Mutating a nanobody against a bacterial CULT domain protein

The target is a CULT domain-containing protein from a Gammaproteobacteria bacterium: MADVLDKTTRETLDPKLKDLIEPSDRPRKGYLYCATCEHVIGHVADRIEVMGAHEHAMTNPYGVTHRFACYAEAPGVDVHGGPNAADTWFPGFSWRLAYCEGCGRHMGWVFERATDSFCGLIVSQIRTE

The starting nanobody: QVQLVESGGGLVQPGGSLRLSCAASGFTISKNIMGWYRQAPGKQRELVARFLFRGLADYADSVKGRFTISGDNAKNTVYLQMNSLKPEDTAVYYCNARVKRRGFRFRKEDYWGQGTQVTVSS

This is the structural model for those sequences.
Amino acid sequence: MADVLDKTTRETLDPKLKDLIEPSDRPRKGYLYCATCEHVIGHVADRIEVMGAHEHAMTNPYGVTHRFACYAEAPGVDVHGGPNAADTWFPGFSWRLAYCEGCGRHMGWVFERATDSFCGLIVSQIRTE
Amino acid sequence: QVQLVESGGGLVQPGGSLRLSCAASGFTISKNIMGWYRQAPGKQRELVARFLFRGLADYADSVKGRFTISGDNAKNTVYLQMNSLKPEDTAVYYCNARVKRRGFRFRKEDYWGQGTQVTVSS
């Protein structure tokens, strides 16, 4: 029937396409997902230590304790509101609330100062795998 | 100033192919989240394909295996290769960029192109 000539990949049709970026079929290991809507939030490779630990348990002024892990990047969250310096758990950092881009669930906080920032992701709001 | 300009839409027969282009200016596509959405008359805008971070991409179930998102960093352009087109793919296709604000990498703003019409009919 039809021979091979008409069934080429894009990469073989046009040499200029060699600079194209294509999605990988690699396993989705290390990704973090919103526990509510499964939106992709981040990746374990971005986990960092802040004040000597990757994970913290901190209590807010209302007596609620949050357990969260720290990340240098969290592409799947969005931040709302202006920075707050009050009641910060990390001296020198202001904070903003961070929400899942997929469903709006509260995911944690972005902590910022002039030269540096990180995200605290609430462990119970994240699924791995 | 951020701009997204789509091109490549048109009329095509069922089973045909089209490649959409989204030329970006004012930011670098490799450092931001890029995607394609579509909106058919009377329907809500829906995700078609989106680059995620670290080499992952999302596709709507209805287009998996038929559509491929790709990019060309040298041209700062994102593509949507659409194969095996069906009448149900008829819609206005929009390029989307979620661009990090300068100096504030956790805050993003959405930008949309003007849209390009894709019509699949005999």

The nanobody's CDR2 lies against the target's Tyr31, Val40, Gly42 and Pro75 and, with nearby framework, follows the target loop from Leu20 to Ser24. CDR3 meets a neighboring surface that mixes nonpolar target residues (Ala74, Val79, Val110, Phe118) with charged ones (Glu73, Arg96, Glu101, Glu112). Numbering is sequential along each chain, with no antibody scheme applied.

Nothing here is measured: the structures are predicted, and every effect comes from a computed assessment of the interface. Mutations are always in the nanobody, and each mutant is compared with the working design, the best one so far.

1. Arg50Glu with Arg98Ser is predicted to be damaging. In the starting design, CDR2's Arg50 only grazes the target's His39, while CDR3's Arg98 forms a salt bridge with the target's Glu101. The mutant cannot be placed reliably, so its contacts are unknown. Removing positive charge and adding an acid near an acidic surface is a plausible cause, though neither mutation can be blamed individually.

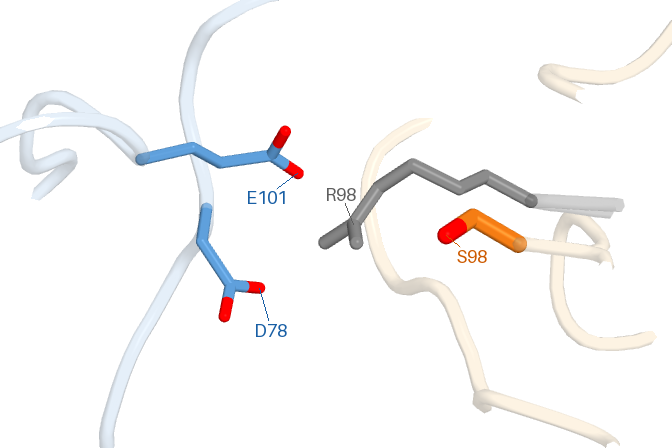
Arg98Ser beside the target's Asp78 and Glu101, with the old side chain gray, the new one orange and target residues blue. These views use one predicted model apiece and draw its polar contacts as dashes; the text follows the consensus of the predictions, so the two can differ.

2. The combination of Arg50Asn and Phe106His ranks worse. The original Phe106 nestles among the target's Glu73, Ala74, Val110, Ser117, Phe118 and Cys119. Histidine keeps a ring but is smaller and more polar, which may suit that largely nonpolar patch poorly. There is no dependable model of this complex, and losing Arg50 could also contribute.

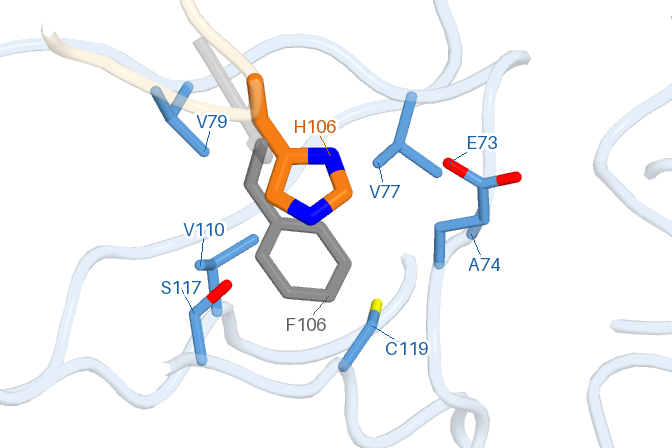
Phe106His among target residues including Ala74, Val110, Ser117 and Cys119.

3. Asp110Asn is predicted to be harmless, with no clear gain. This CDR3 position has no consistent contact with the target as either the acid or the amide, which fits the indifference to its charge. The starting sequence remains the working design.

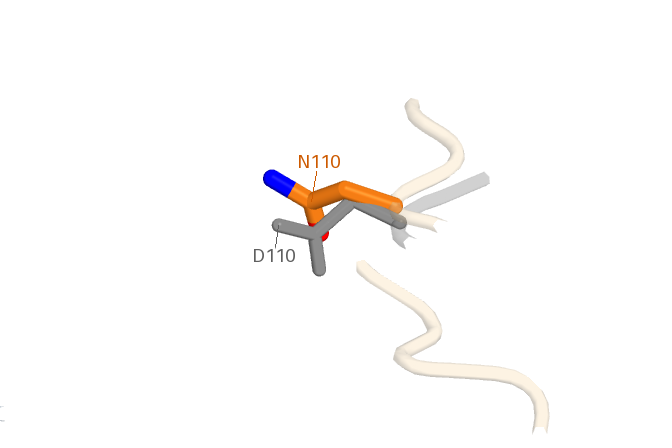
Asp110Asn, with no target residue near enough to draw.

4. Together, Arg50Gln and Phe106Thr are predicted to diminish binding. Threonine is short and polar, and probably cannot fill the space the phenyl ring occupies by the target's Val110 and Phe118. Glutamine removes the charge near the target's His39. The binding mode becomes uncertain, and the two effects again cannot be separated.

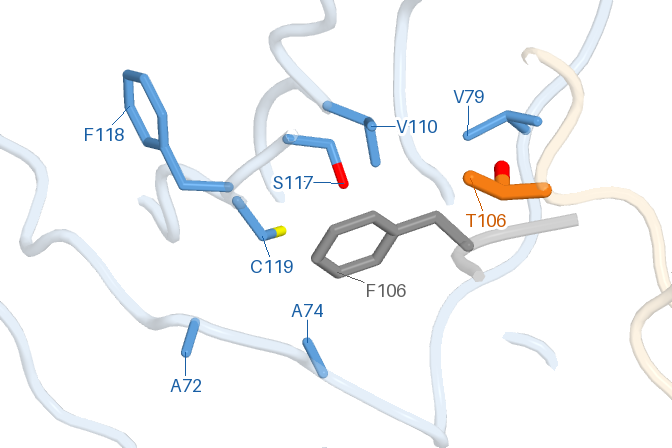
Phe106Thr with the target's Ala74, Val110, Phe118 and Cys119 among its neighbors.

5. Arg105Gln plus Arg107Gln is predicted to be tolerated, ranking about level with the working design. Gln105 keeps hydrogen bonds to the target's Ala72 backbone and to Ser117, but gives up the salt bridge with Glu73 and the bond to the Ser117 backbone. Gln107 still touches the target's Val79 and no longer puts a positive charge beside its Arg96. A loss and a relief may cancel, or both may be small. Neither mutation is kept.

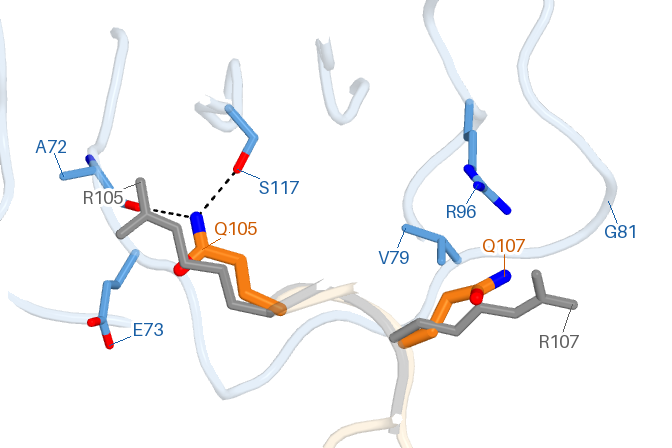
Arg105Gln and Arg107Gln near the target's Ala72, Glu73, Val79, Arg96 and Ser117.

6. On its own, Gly55Lys is predicted to be harmful. Gly55 in CDR2 makes a main-chain hydrogen bond with the backbone of the target's Ser24, and the lysine mutant has no trustworthy placement. Glycine allows close approach and backbone angles that other residues find costly, so either property could be what is lost.

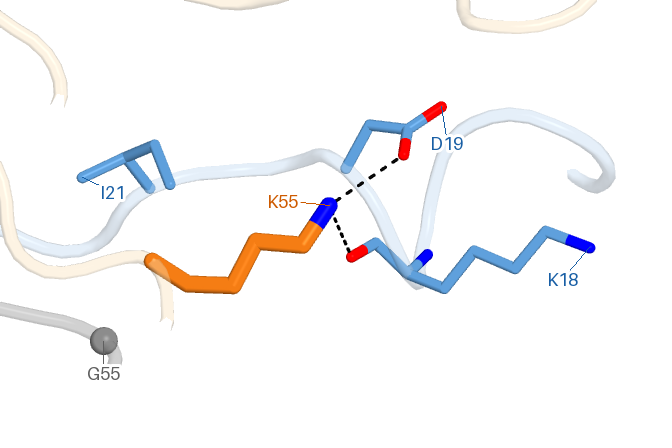
Gly55Lys with the target's Lys18, Asp19 and Ile21.

7. The triple mutant Leu56Ile, Phe106Trp and Lys108Val ranks worse. Leu56 normally rests against the target's Arg28 and Tyr31. Lys108 lies on the target's Pro75, hydrogen-bonds to the backbone at Pro75 and Val77, and pairs with Glu101. Tryptophan may be too large for the space around Phe106, and the two beta-branched residues may fit awkwardly, but the complex is too uncertain to tell.

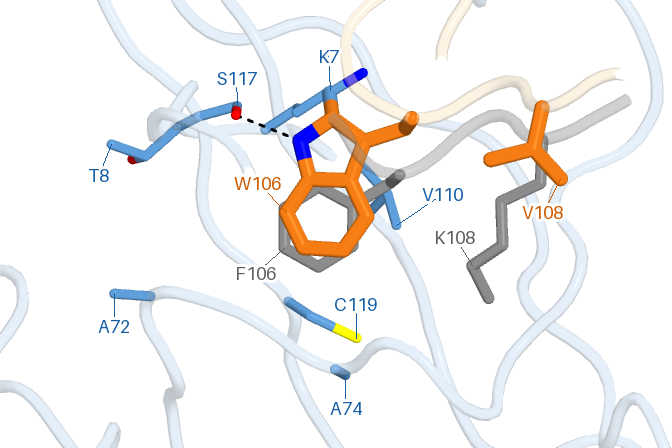
Phe106Trp and Lys108Val, shown with target residues including Ala72, Ala74, Val110 and Cys119.

8. Combining Phe51Met, Leu56Pro and Arg107Asn is predicted to be damaging. The replaced side chains touch the target at Ile21 (Phe51), Arg28 and Tyr31 (Leu56), and Val79 (Arg107). No convincing arrangement emerges for the mutant. Proline restricts the backbone right next to Gly55, making it a reasonable suspect, though an unproven one. The working design is still the starting sequence.

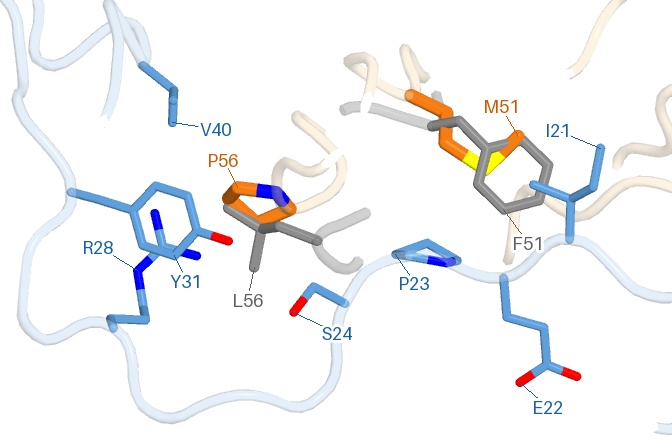
Leu56Pro and Phe51Met near the target's Ile21, Pro23, Arg28 and Tyr31.

9. Lys100Arg, Arg105Lys and Asp110Asn are jointly predicted to boost binding. Lys100 hardly reaches the target's Glu73, whereas Arg100 forms a salt bridge with it. Lys105 gives up that same partner and the hydrogen bonds to the target's Ser117, but still lies against Ser117 and bonds to the Ala72 backbone. The salt bridge thus moves from position 105 to 100, perhaps with better geometry. Asn110 remains out of contact and made little difference in mutant 3, so the other two are the likelier contributors. All three enter the working design.

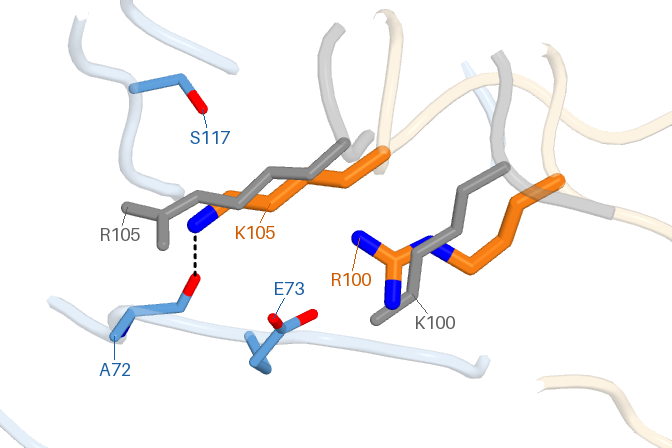
Arg105Lys and Lys100Arg by the target's Ala72, Glu73 and Ser117.

10. Lys108Phe is predicted to be advantageous. The ring keeps the contact with the target's Pro75 while dropping the lysine's backbone hydrogen bonds and its salt bridge with Glu101. Other nanobody residues take up those partners: Arg50 now pairs with the target's Glu101 and hydrogen-bonds to His39, and Arg98 bonds to the Val77 backbone. Aromatic rings sit well against proline, and removing the lysine may also ease crowding among positive charges. Phe108 is carried forward.

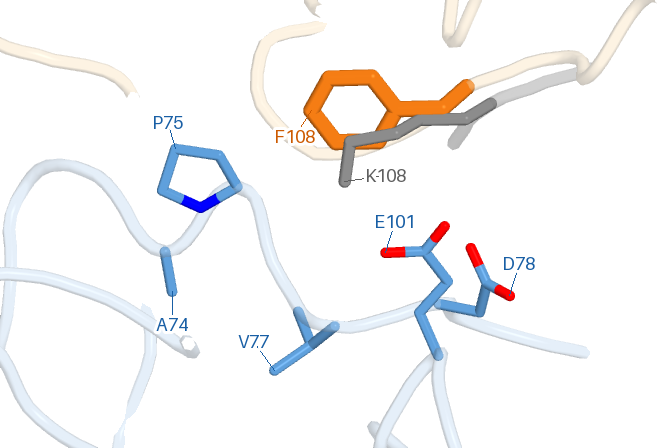
Lys108Phe next to the target's Pro75, Val77, Asp78 and Glu101.

11. With Arg107Tyr, the ranking is essentially unchanged, so the mutation is predicted to be tolerated. In the working design, Arg107 touches the target's Val79 and forms a salt bridge with Glu112, but sits close to the like-charged Arg96. Tyrosine contacts all three and hydrogen-bonds to Arg96 and Glu112. This looks like an even trade on a patch of mixed charge, and Arg107 stays.

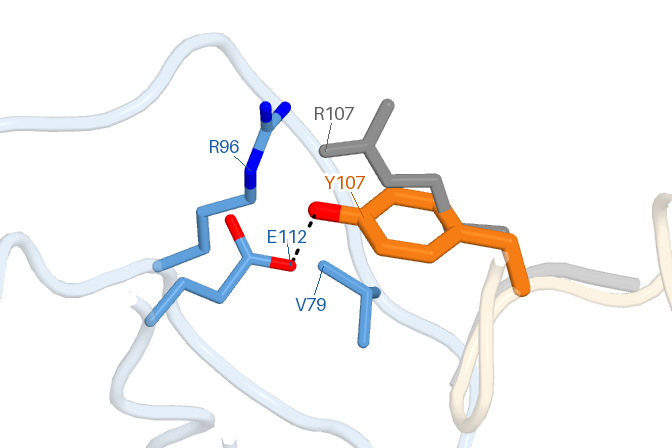
Arg107Tyr with the target's Val79, Arg96 and Glu112.

12. Gly55Met ranks worse. The main-chain hydrogen bond to the target's Ser24 survives, so the contacts do not explain the drop. Since both a charged and a nonpolar replacement fare poorly, the position may need glycine's small size or backbone freedom.

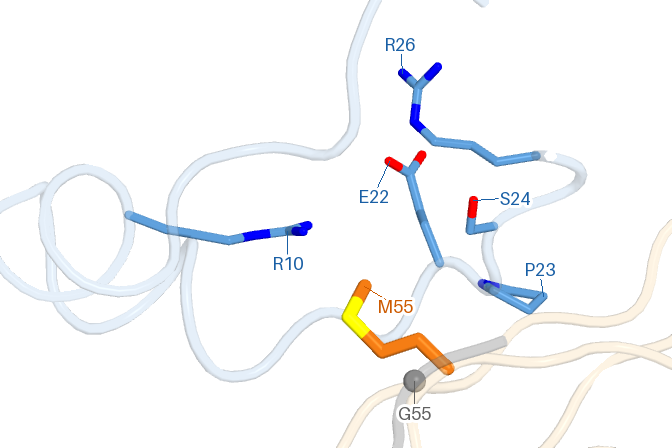
Gly55Met near target residues including Glu22, Pro23, Ser24 and Arg26.

13. Phe53Arg is predicted to be very harmful. Phe53 covers the target's Tyr31, Val40, Gly42 and Pro75, and its backbone hydrogen-bonds to Tyr31. With arginine, the nanobody no longer settles into a credible position. The likely problem is a charged group on a mostly nonpolar surface, where it would shed water with little compensation.

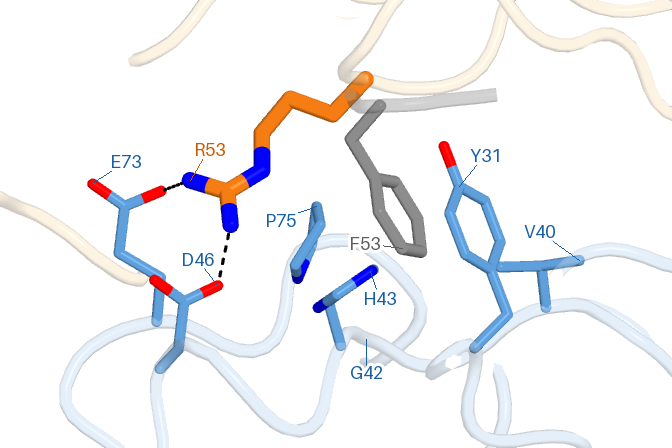
Phe53Arg among target residues including Tyr31, Val40, Gly42 and Pro75.

14. Phe51Trp paired with Phe106Ile is predicted to diminish binding sharply. Phe51 lies against the target's Ile21 and Pro23, and Phe106 still fills the patch running from the target's Ala72 and Ala74 to Val110 and Cys119. Both replacements are hydrophobic, so shape may be the issue: tryptophan is bulkier, and isoleucine lacks a flat ring. The model is too unsure to show which matters.

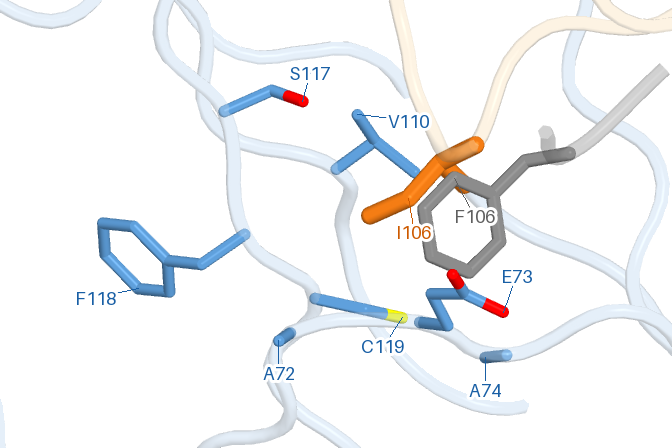
Phe106Ile surrounded by target residues including Ala74, Val110, Phe118 and Cys119.

15. Leu52Phe with Phe53Ile is predicted to be helpful. Leu52 touches the target's Tyr31 and Val40, and Phe52 extends that coverage to Ile41, Gly42, Pro75 and Gly76. Ile53 withdraws from side-chain packing with Tyr31 and Val40, but keeps the backbone hydrogen bond to Tyr31 and the contacts with Gly42 and Pro75. The nanobody's Leu56 also gains the target's Val40, while Phe51 loses Pro23. Moving the ring one position along seems to cover this nonpolar surface better, although neither mutation is tested alone. Both join the working design.

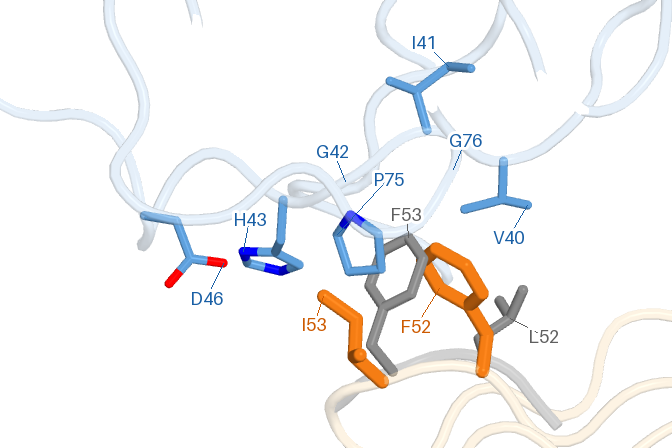
Phe53Ile and Leu52Phe against the target's Val40, Ile41, Gly42, Pro75 and Gly76.

16. Ile53Tyr, Ala57Ile and Arg107Glu are predicted to be tolerated as a set, without improving the ranking. Tyr53 keeps the isoleucine's contacts, adds packing with the target's Tyr31 and His43, and hydrogen-bonds to the His43 backbone and Asp46. Ile57 loses alanine's contact with the target's Pro23. Glu107 forms a salt bridge with the target's Arg96 in place of the one with Glu112. The nanobody also shifts on the target, so gains and losses are hard to apportion. None of these is kept.

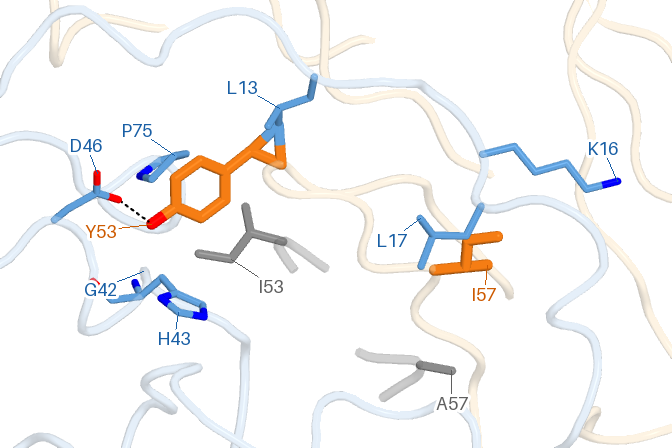
Ile53Tyr and Ala57Ile, with target residues including Gly42, His43, Asp46 and Pro75.

The best design overall is mutant 15, which carries Leu52Phe, Phe53Ile, Lys100Arg, Arg105Lys, Lys108Phe and Asp110Asn. It ranks far better than the start, and its predicted interface is moderately confident.

Its sequence is: QVQLVESGGGLVQPGGSLRLSCAASGFTISKNIMGWYRQAPGKQRELVARFFIRGLADYADSVKGRFTISGDNAKNTVYLQMNSLKPEDTAVYYCNARVRRRGFKFRFENYWGQGTQVTVSS

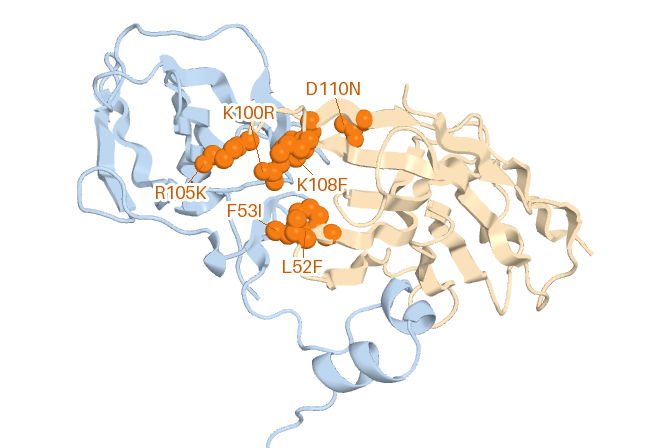
The whole final complex, with the target pale blue, the nanobody pale orange and the side chains that differ from the start as orange spheres.

For this target, the predictions favor nonpolar coverage of the surface around its Tyr31, Val40, Gly42 and Pro75, supplied by the nanobody's Phe52, Ile53, Leu56 and Phe108. They also favor keeping Phe106 against the target's Val110 and Phe118, and Phe51 against its Ile21. Every mutant that replaces either ring ranks worse, though always with other mutations present. Glycine is preferred at nanobody position 55, where main chain meets main chain at the target's Ser24.

Around these contacts, the favored design sets arginines against the target's acids: Arg50 and Arg98 at Glu101, Arg98 also at Asp78, Arg54 at Asp46, and Arg100 at Glu73. Nanobody positions 105, 107 and 110 appear more forgiving. The clearest things to avoid are arginine at 53 and a long side chain at 55, and giving up Arg50 or reshaping the rings at 51 and 106 also looks risky.